Interviewer: How does a small helical binder grip a site where greasy side chains, acidic groups and the polar backbone of a strand lie side by side? That is the problem posed by this ABM domain-containing protein from Nocardia.

The target sequence is: MTKKLYARMMKASCPIDTESMAKMLPVLQHETIPHAMSDKGVRQVFFFVDRQDNTVFSITMYDTEEDLHNAMREAKSEYRFESLAKLGCTALDAREFEVVAGAVAPDAPEVDFAKLIPIEKD

The starting minibinder is: NKEEIEEAIKRLEKIMAIFFAAALNVSALEREAKRTGESEEIQEILKEILEYLQSTQEYLHKALRELKKLQ

Designer: Burying such a surface means fitting its nonpolar parts while replacing the hydrogen bonds its polar groups make with water. All structures and outcomes here come from comparing computed models, not from measurement. Each variant changes the binder and is judged against the incumbent, the best design so far.

Interviewer: Is S to W at position 27 a neutral change for binding?

Designer: No, it is predicted to be detrimental. The serine, on the binder's first helix, hydrogen-bonds to target D93 and the backbone of A94. With tryptophan, no reliable binding arrangement emerges, perhaps because the ring cannot fit so close to the strand.

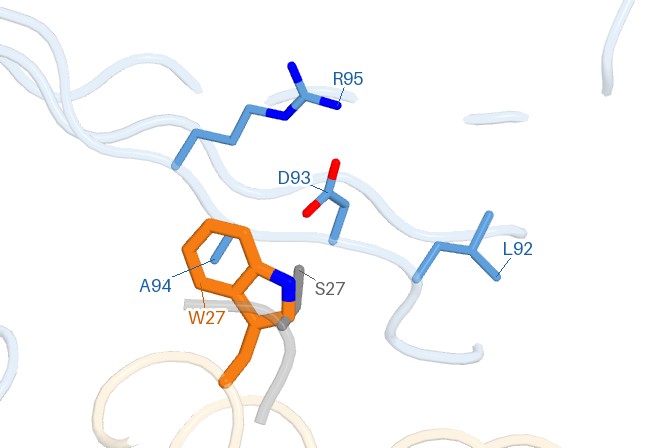
S to W at position 27, with the old side chain gray, the new one orange, and target L92, D93, A94 and R95 blue. In every panel, a dashed line is a polar contact in that particular model; a bond that most other predictions lack is treated as absent in the text.

Interviewer: How does R to H at position 31 change binding?

Designer: It boosts predicted binding and is carried forward. The arginine sits near target R95, positive against positive. Histidine still rests against R95 and adds a hydrogen bond to target D93, so it plausibly trades repulsion for attraction.

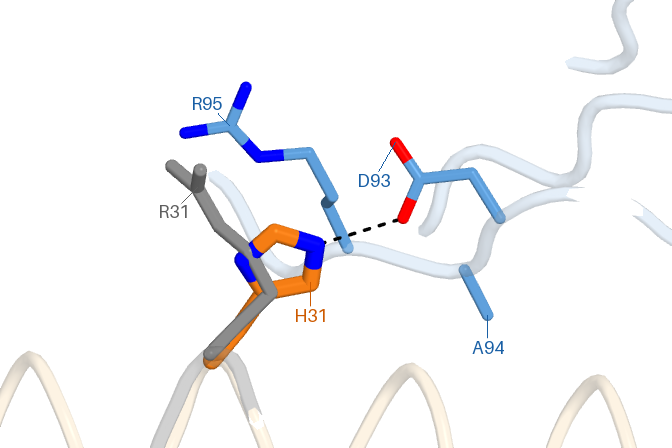
R to H at position 31, with target D93, A94 and R95.

Interviewer: Is L to F at position 24, with H to R at position 31, an improvement on the incumbent?

Designer: No, it is a large predicted step backward, with no dependable placement of the binder. Its L24 normally nestles among target M10, F81, A91 and A94. Phenylalanine may crowd that patch, but the returning arginine also undoes the previous gain.

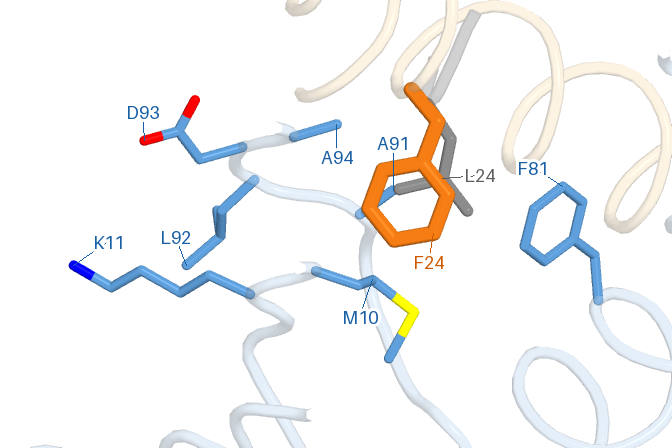
L to F at position 24, with target M10, F81, A91 and A94.

Interviewer: How does L to S at position 24 alter recognition of the target?

Designer: Predicted recognition worsens sharply, and the binder's placement becomes uncertain. A small polar serine presumably cannot cover the hydrophobic patch that leucine fills.

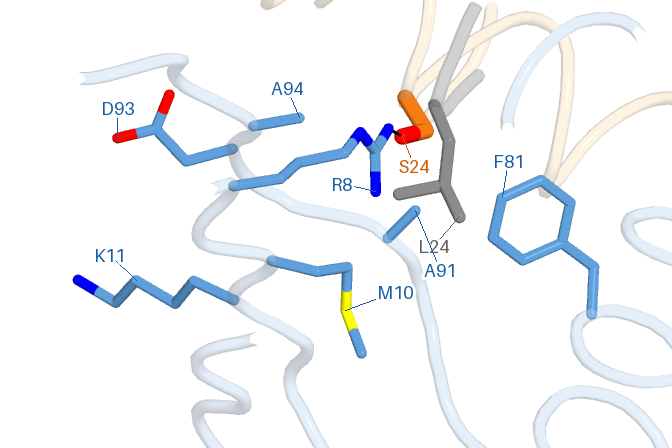
L to S at position 24, with target M10, F81, A91 and A94.

Interviewer: With N to K at position 25 and L to H at position 64, is binding tightened or loosened?

Designer: Tightened, by the look of the prediction, and both are kept. The asparagine only grazes target M72, while lysine also brushes S77 and E78, whose negative charge may suit it. Binder H64, on the second helix, comes just within reach of target K86. Such faint contacts do not clearly explain the gain.

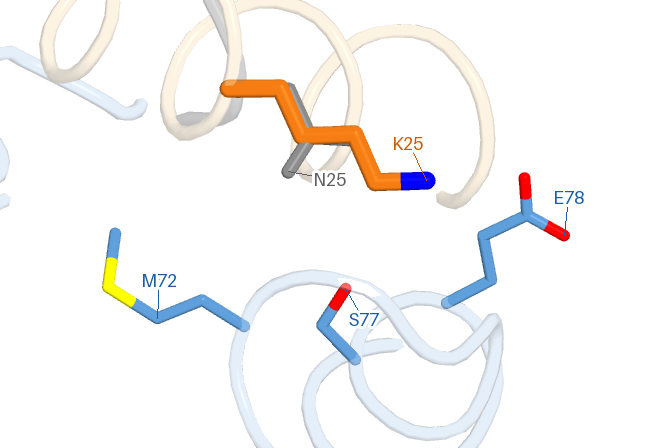
N to K at position 25, with target M72, S77 and E78.

Interviewer: Is binding lost with A to K at position 21 and E to K at position 58?

Designer: No, predicted binding is roughly preserved, and the incumbent stays. Where alanine meets only target E78, lysine 21 also lies against M72 and F81 and hydrogen-bonds to S77 and the backbones of M72 and E74. Position 58, however, loses its hydrogen bond to target T90. The effects may cancel.

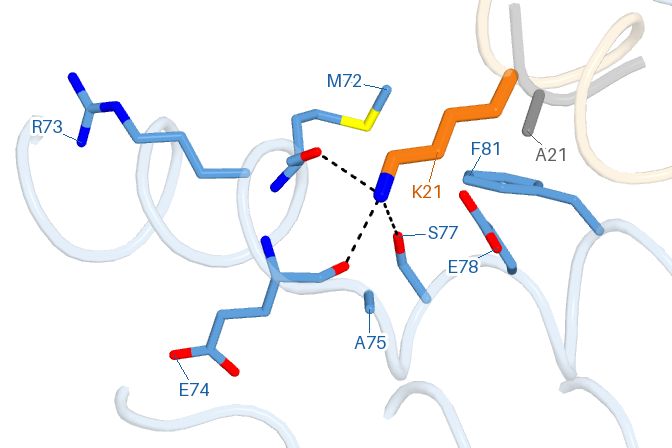
A to K at position 21, with target M72, E74, S77, E78 and F81.

Interviewer: Is S to Y at position 27 neutral?

Designer: No, it is predicted to be highly detrimental. Tyrosine gives up serine's hydrogen bonds to target D93 and A94 and bonds to the L92 backbone instead. Binder Q54 loses its own hold on that leucine, suggesting that the ring displaces a useful neighbour.

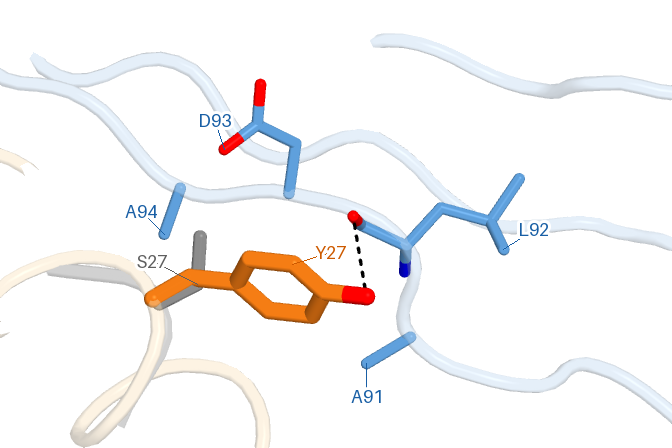
S to Y at position 27, with target L92, D93 and A94.

Interviewer: What do L to G at position 24 and Q to V at position 57 do to binding?

Designer: They severely erode predicted binding, leaving no trustworthy docked structure. Glycine removes leucine's hydrophobic bulk, and valine's side chain cannot reproduce glutamine's hydrogen bond to the backbone of target A91. Either loss could contribute.

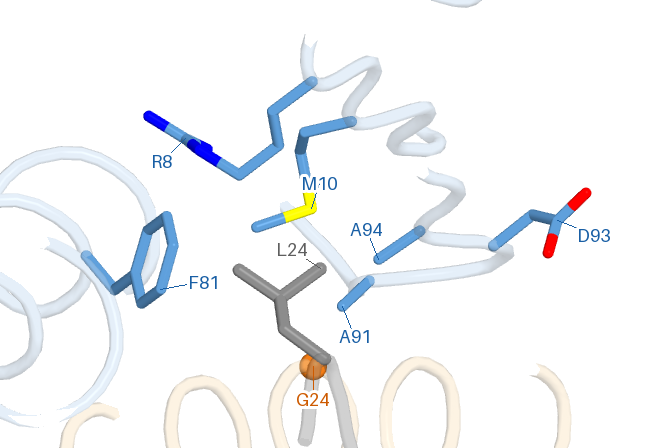
L to G at position 24, with target M10, F81, A91 and A94.

Interviewer: Does A to R at position 17, with I to N at position 18, improve on the incumbent?

Designer: No, they are predicted to be roughly equal, so neither change is kept. Alanine simply touches target E82, whereas arginine forms a salt bridge with it and reaches E78 and F81. Position 18 loses a faint contact with target E78. Surface salt bridges often yield little, since water already satisfies both charges.

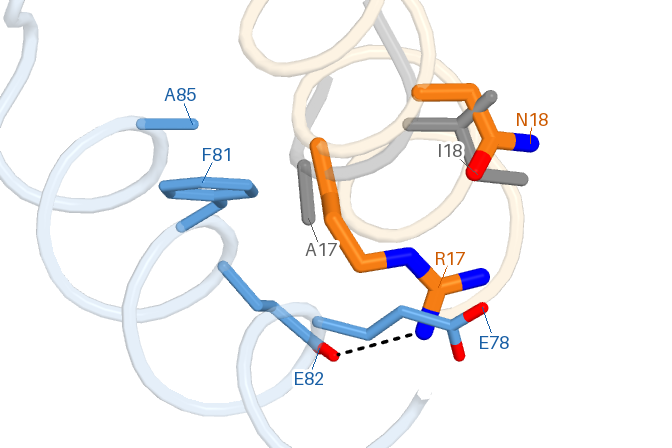
A to R at position 17 and I to N at position 18, with target E78, F81 and E82.

Interviewer: How do A to Y at position 21 and K to D at position 25 alter recognition?

Designer: Recognition worsens in the model. Tyrosine exchanges alanine's contact with target E78 for backbone hydrogen bonds to A75, R80 and F81, and aspartate forms a salt bridge with target K76. Meanwhile, binder S27 and Q54 each lose some contact with the strand, which may outweigh those additions.

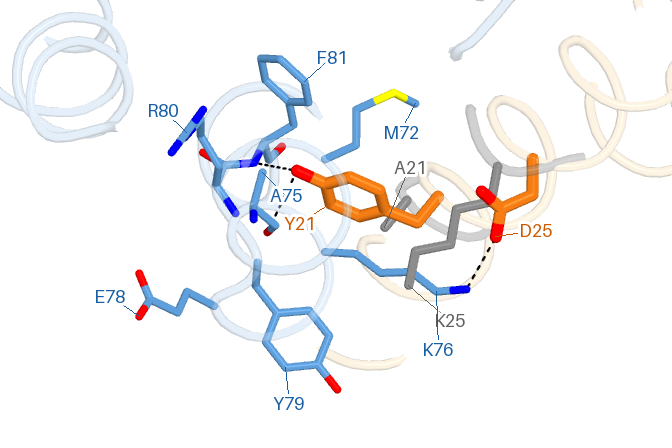
A to Y at position 21 and K to D at position 25, with target A75, K76, Y79, R80 and F81.

Interviewer: Do F to V at position 20 and A to S at position 21 tighten or loosen binding?

Designer: They are expected to loosen it greatly. Phenylalanine spans target A12, F81, C89, T90 and A91, while valine reaches only F81 and A85. Serine merely skims target S77. The lost hydrophobic packing is a likely cause, though this pair cannot establish that.

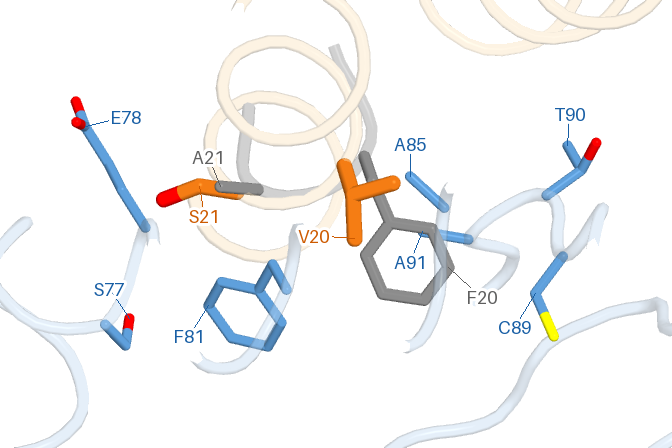
F to V at position 20 and A to S at position 21, with target S77, F81, A85 and A91.

Interviewer: Is binding lost with F to T at position 20 and A to F at position 28?

Designer: Yes, predicted binding declines steeply. Threonine hardly reaches the pocket that the ring occupied. The new phenylalanine extends well beyond alanine, to target L68, H69, M72, R95 and E96, but a ring there apparently cannot replace one at position 20.

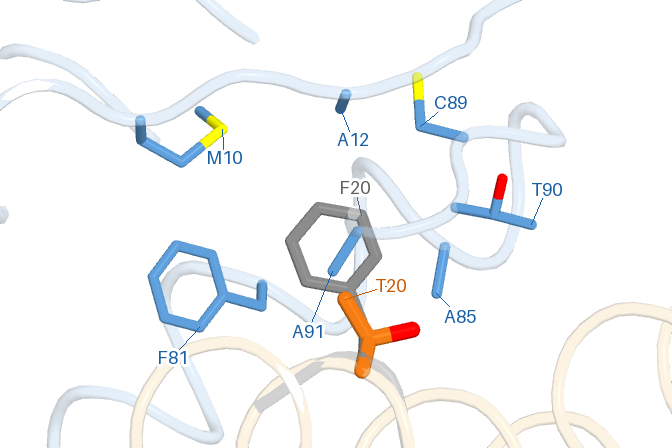
F to T at position 20, with target F81, A85, C89 and A91.

Interviewer: Are A to M at position 23 and S to K at position 27 neutral together?

Designer: No, they are computed to be very detrimental. Methionine adds packing against target A91 and L92, but lysine touches target D93 without serine's hydrogen bonds. Binder Q54 also loses its bonds to the strand backbone. Disruption of this polar network probably matters more than the added packing.

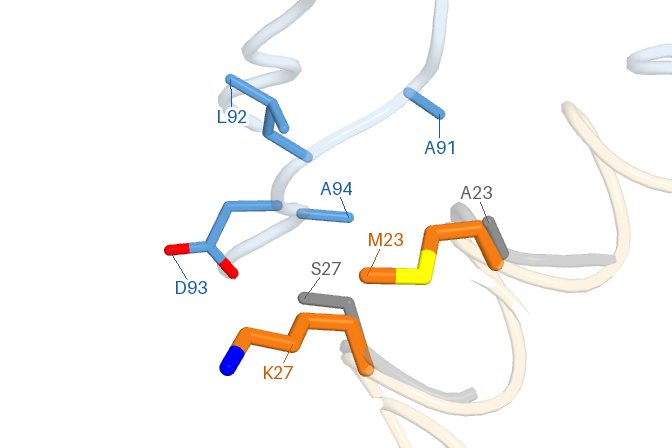
S to K at position 27 and A to M at position 23, with target A91, L92, D93 and A94.

Interviewer: Briefly, how do Q to I at position 54 and Q to R at position 57 change binding?

Designer: They erode predicted binding badly, and no convincing complex emerges. Between them, these second-helix glutamines hydrogen-bond to the backbone of target A91 and L92. An amide can both donate and accept, which suits a strand edge. Isoleucine's side chain does neither, and arginine's only donates.

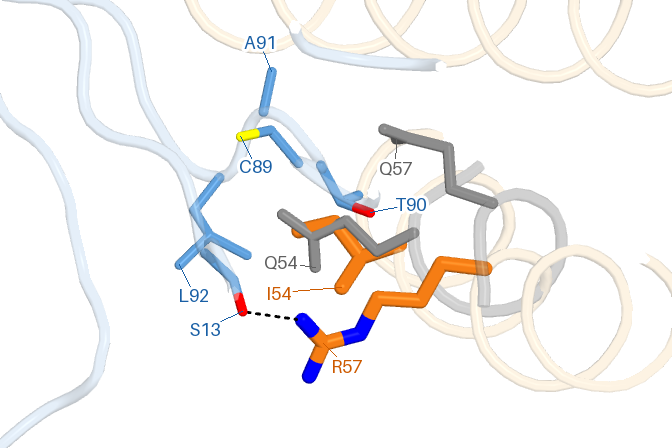
Q to I at position 54 and Q to R at position 57, with target T90, A91 and L92.

Interviewer: Is the variant with K to Y at position 25 and H to L at position 61 an improvement?

Designer: No, it is predicted to be far worse. Tyrosine gains a hydrogen bond to the backbone of target M72. Leucine stays against target G88 but forfeits histidine's bonds to T90 and the G88 and C89 backbones. That loop seems to want a polar partner, although neither change is isolated.

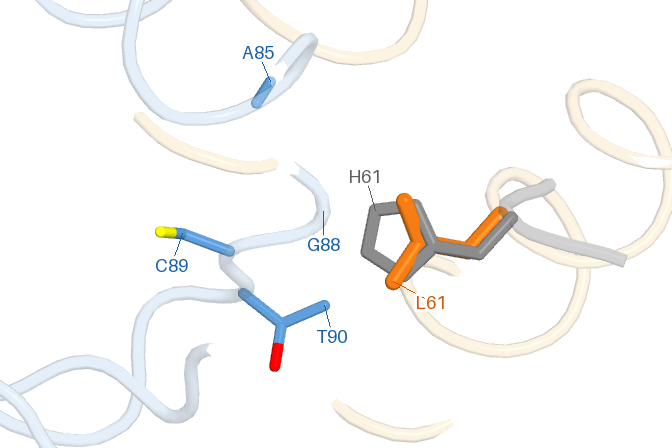
H to L at position 61, with target G88, C89 and T90.

Interviewer: How do A to K at position 21 and A to E at position 28 affect recognition?

Designer: Modelled recognition improves, and both join the incumbent. Lysine again hydrogen-bonds to target M72, E74 and S77. Glutamate, where alanine made little contact, forms a salt bridge with target R8, despite the nearby negative E96. This time binder E58 is retained, so the gain could come from the lysine, the salt bridge or both.

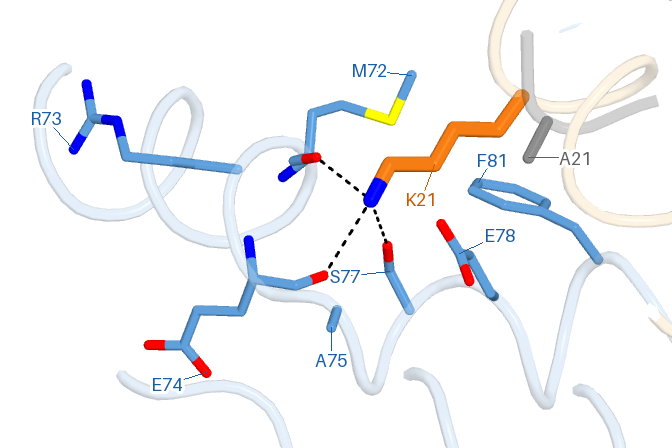
A to K at position 21, with target M72, E74, S77, E78 and F81.

Interviewer: With K to F at position 21 and H to N at position 61, is binding tighter or looser?

Designer: Looser, according to the prediction. Phenylalanine keeps contact with target M72 and F81 but lacks lysine's hydrogen bonds. Asparagine still bonds to target G88 and T90, though it lets go of C89 and A85. Lost polar contacts are a plausible cause.

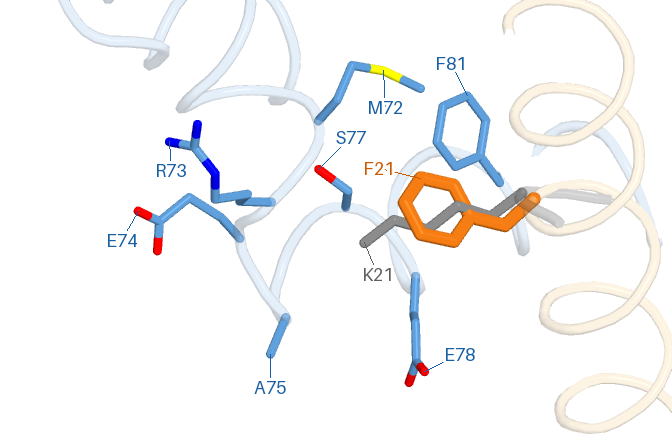
K to F at position 21, with target M72, E74, S77 and F81.

Interviewer: Is binding lost with F to V at position 20 alone?

Designer: Yes, predicted binding falls sharply. In the incumbent, the ring contacts target M10, A12, F81, L84, C89, T90 and A91, whereas valine manages only F81 and A85. With no accompanying change, this loss belongs to position 20, probably through an underfilled pocket.

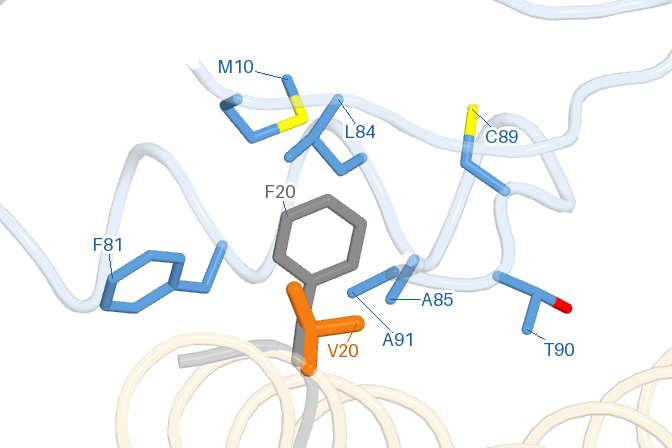
F to V at position 20, with target M10, F81, L84, A85 and A91.

Interviewer: Is A to G at position 17, with H to N at position 61, neutral?

Designer: Yes, about neutral in the prediction, so the incumbent stands. Glycine weakens alanine's contacts with target E78 and E82, while asparagine retains hydrogen bonds to target G88 and T90. Asparagine thus appears tolerable, hinting that phenylalanine at position 21 drove the earlier paired loss.

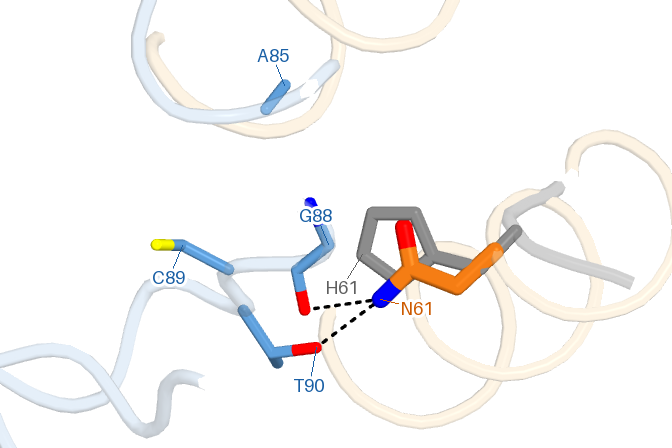
H to N at position 61, with target A85, G88, C89 and T90.

Interviewer: Which design comes out best overall?

Designer: The one combining A to K at position 21, N to K at position 25, A to E at position 28, R to H at position 31 and L to H at position 64. It is predicted to bind far better than the start, with a confidently modelled interface.

Its sequence is: NKEEIEEAIKRLEKIMAIFFKAALKVSELEHEAKRTGESEEIQEILKEILEYLQSTQEYLHKAHRELKKLQ

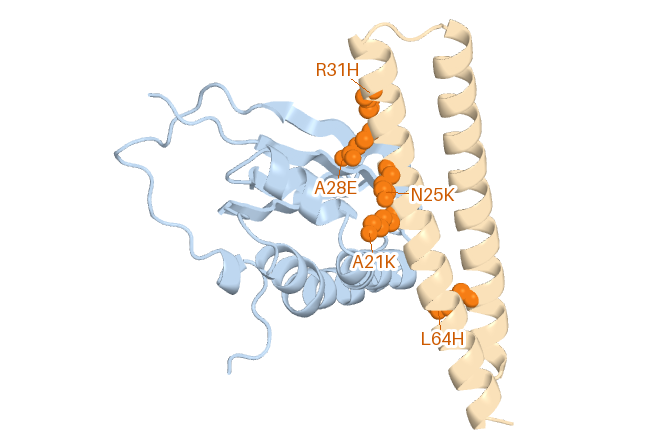
The final complex, with the target pale blue, the binder pale orange and side chains that differ from the start as orange spheres.

Interviewer: What does this target want from a binder?

Designer: The predictions favor a hydrophobic centre, with binder F20 and L24 against target M10, F81 and A91. Around it, they favor hydrogen-bonding partners for the target's strand and loop: a small serine at binder position 27, glutamines at 54 and 57, and histidine, or perhaps asparagine, at 61. At the rim, histidine suits position 31 better than arginine, and lysine at 21 with glutamate at 28 is favored as a pair. The evidence for 54, 57 and 61 also comes only from paired changes.

They argue against shrinking 20 or 24, enlarging 27, or placing a positive charge beside target R95, and probably against an aromatic ring at 21 or 24. In these models, extra contacts at the edge do not make up for an emptied hydrophobic pocket or broken hydrogen bonds along the strand.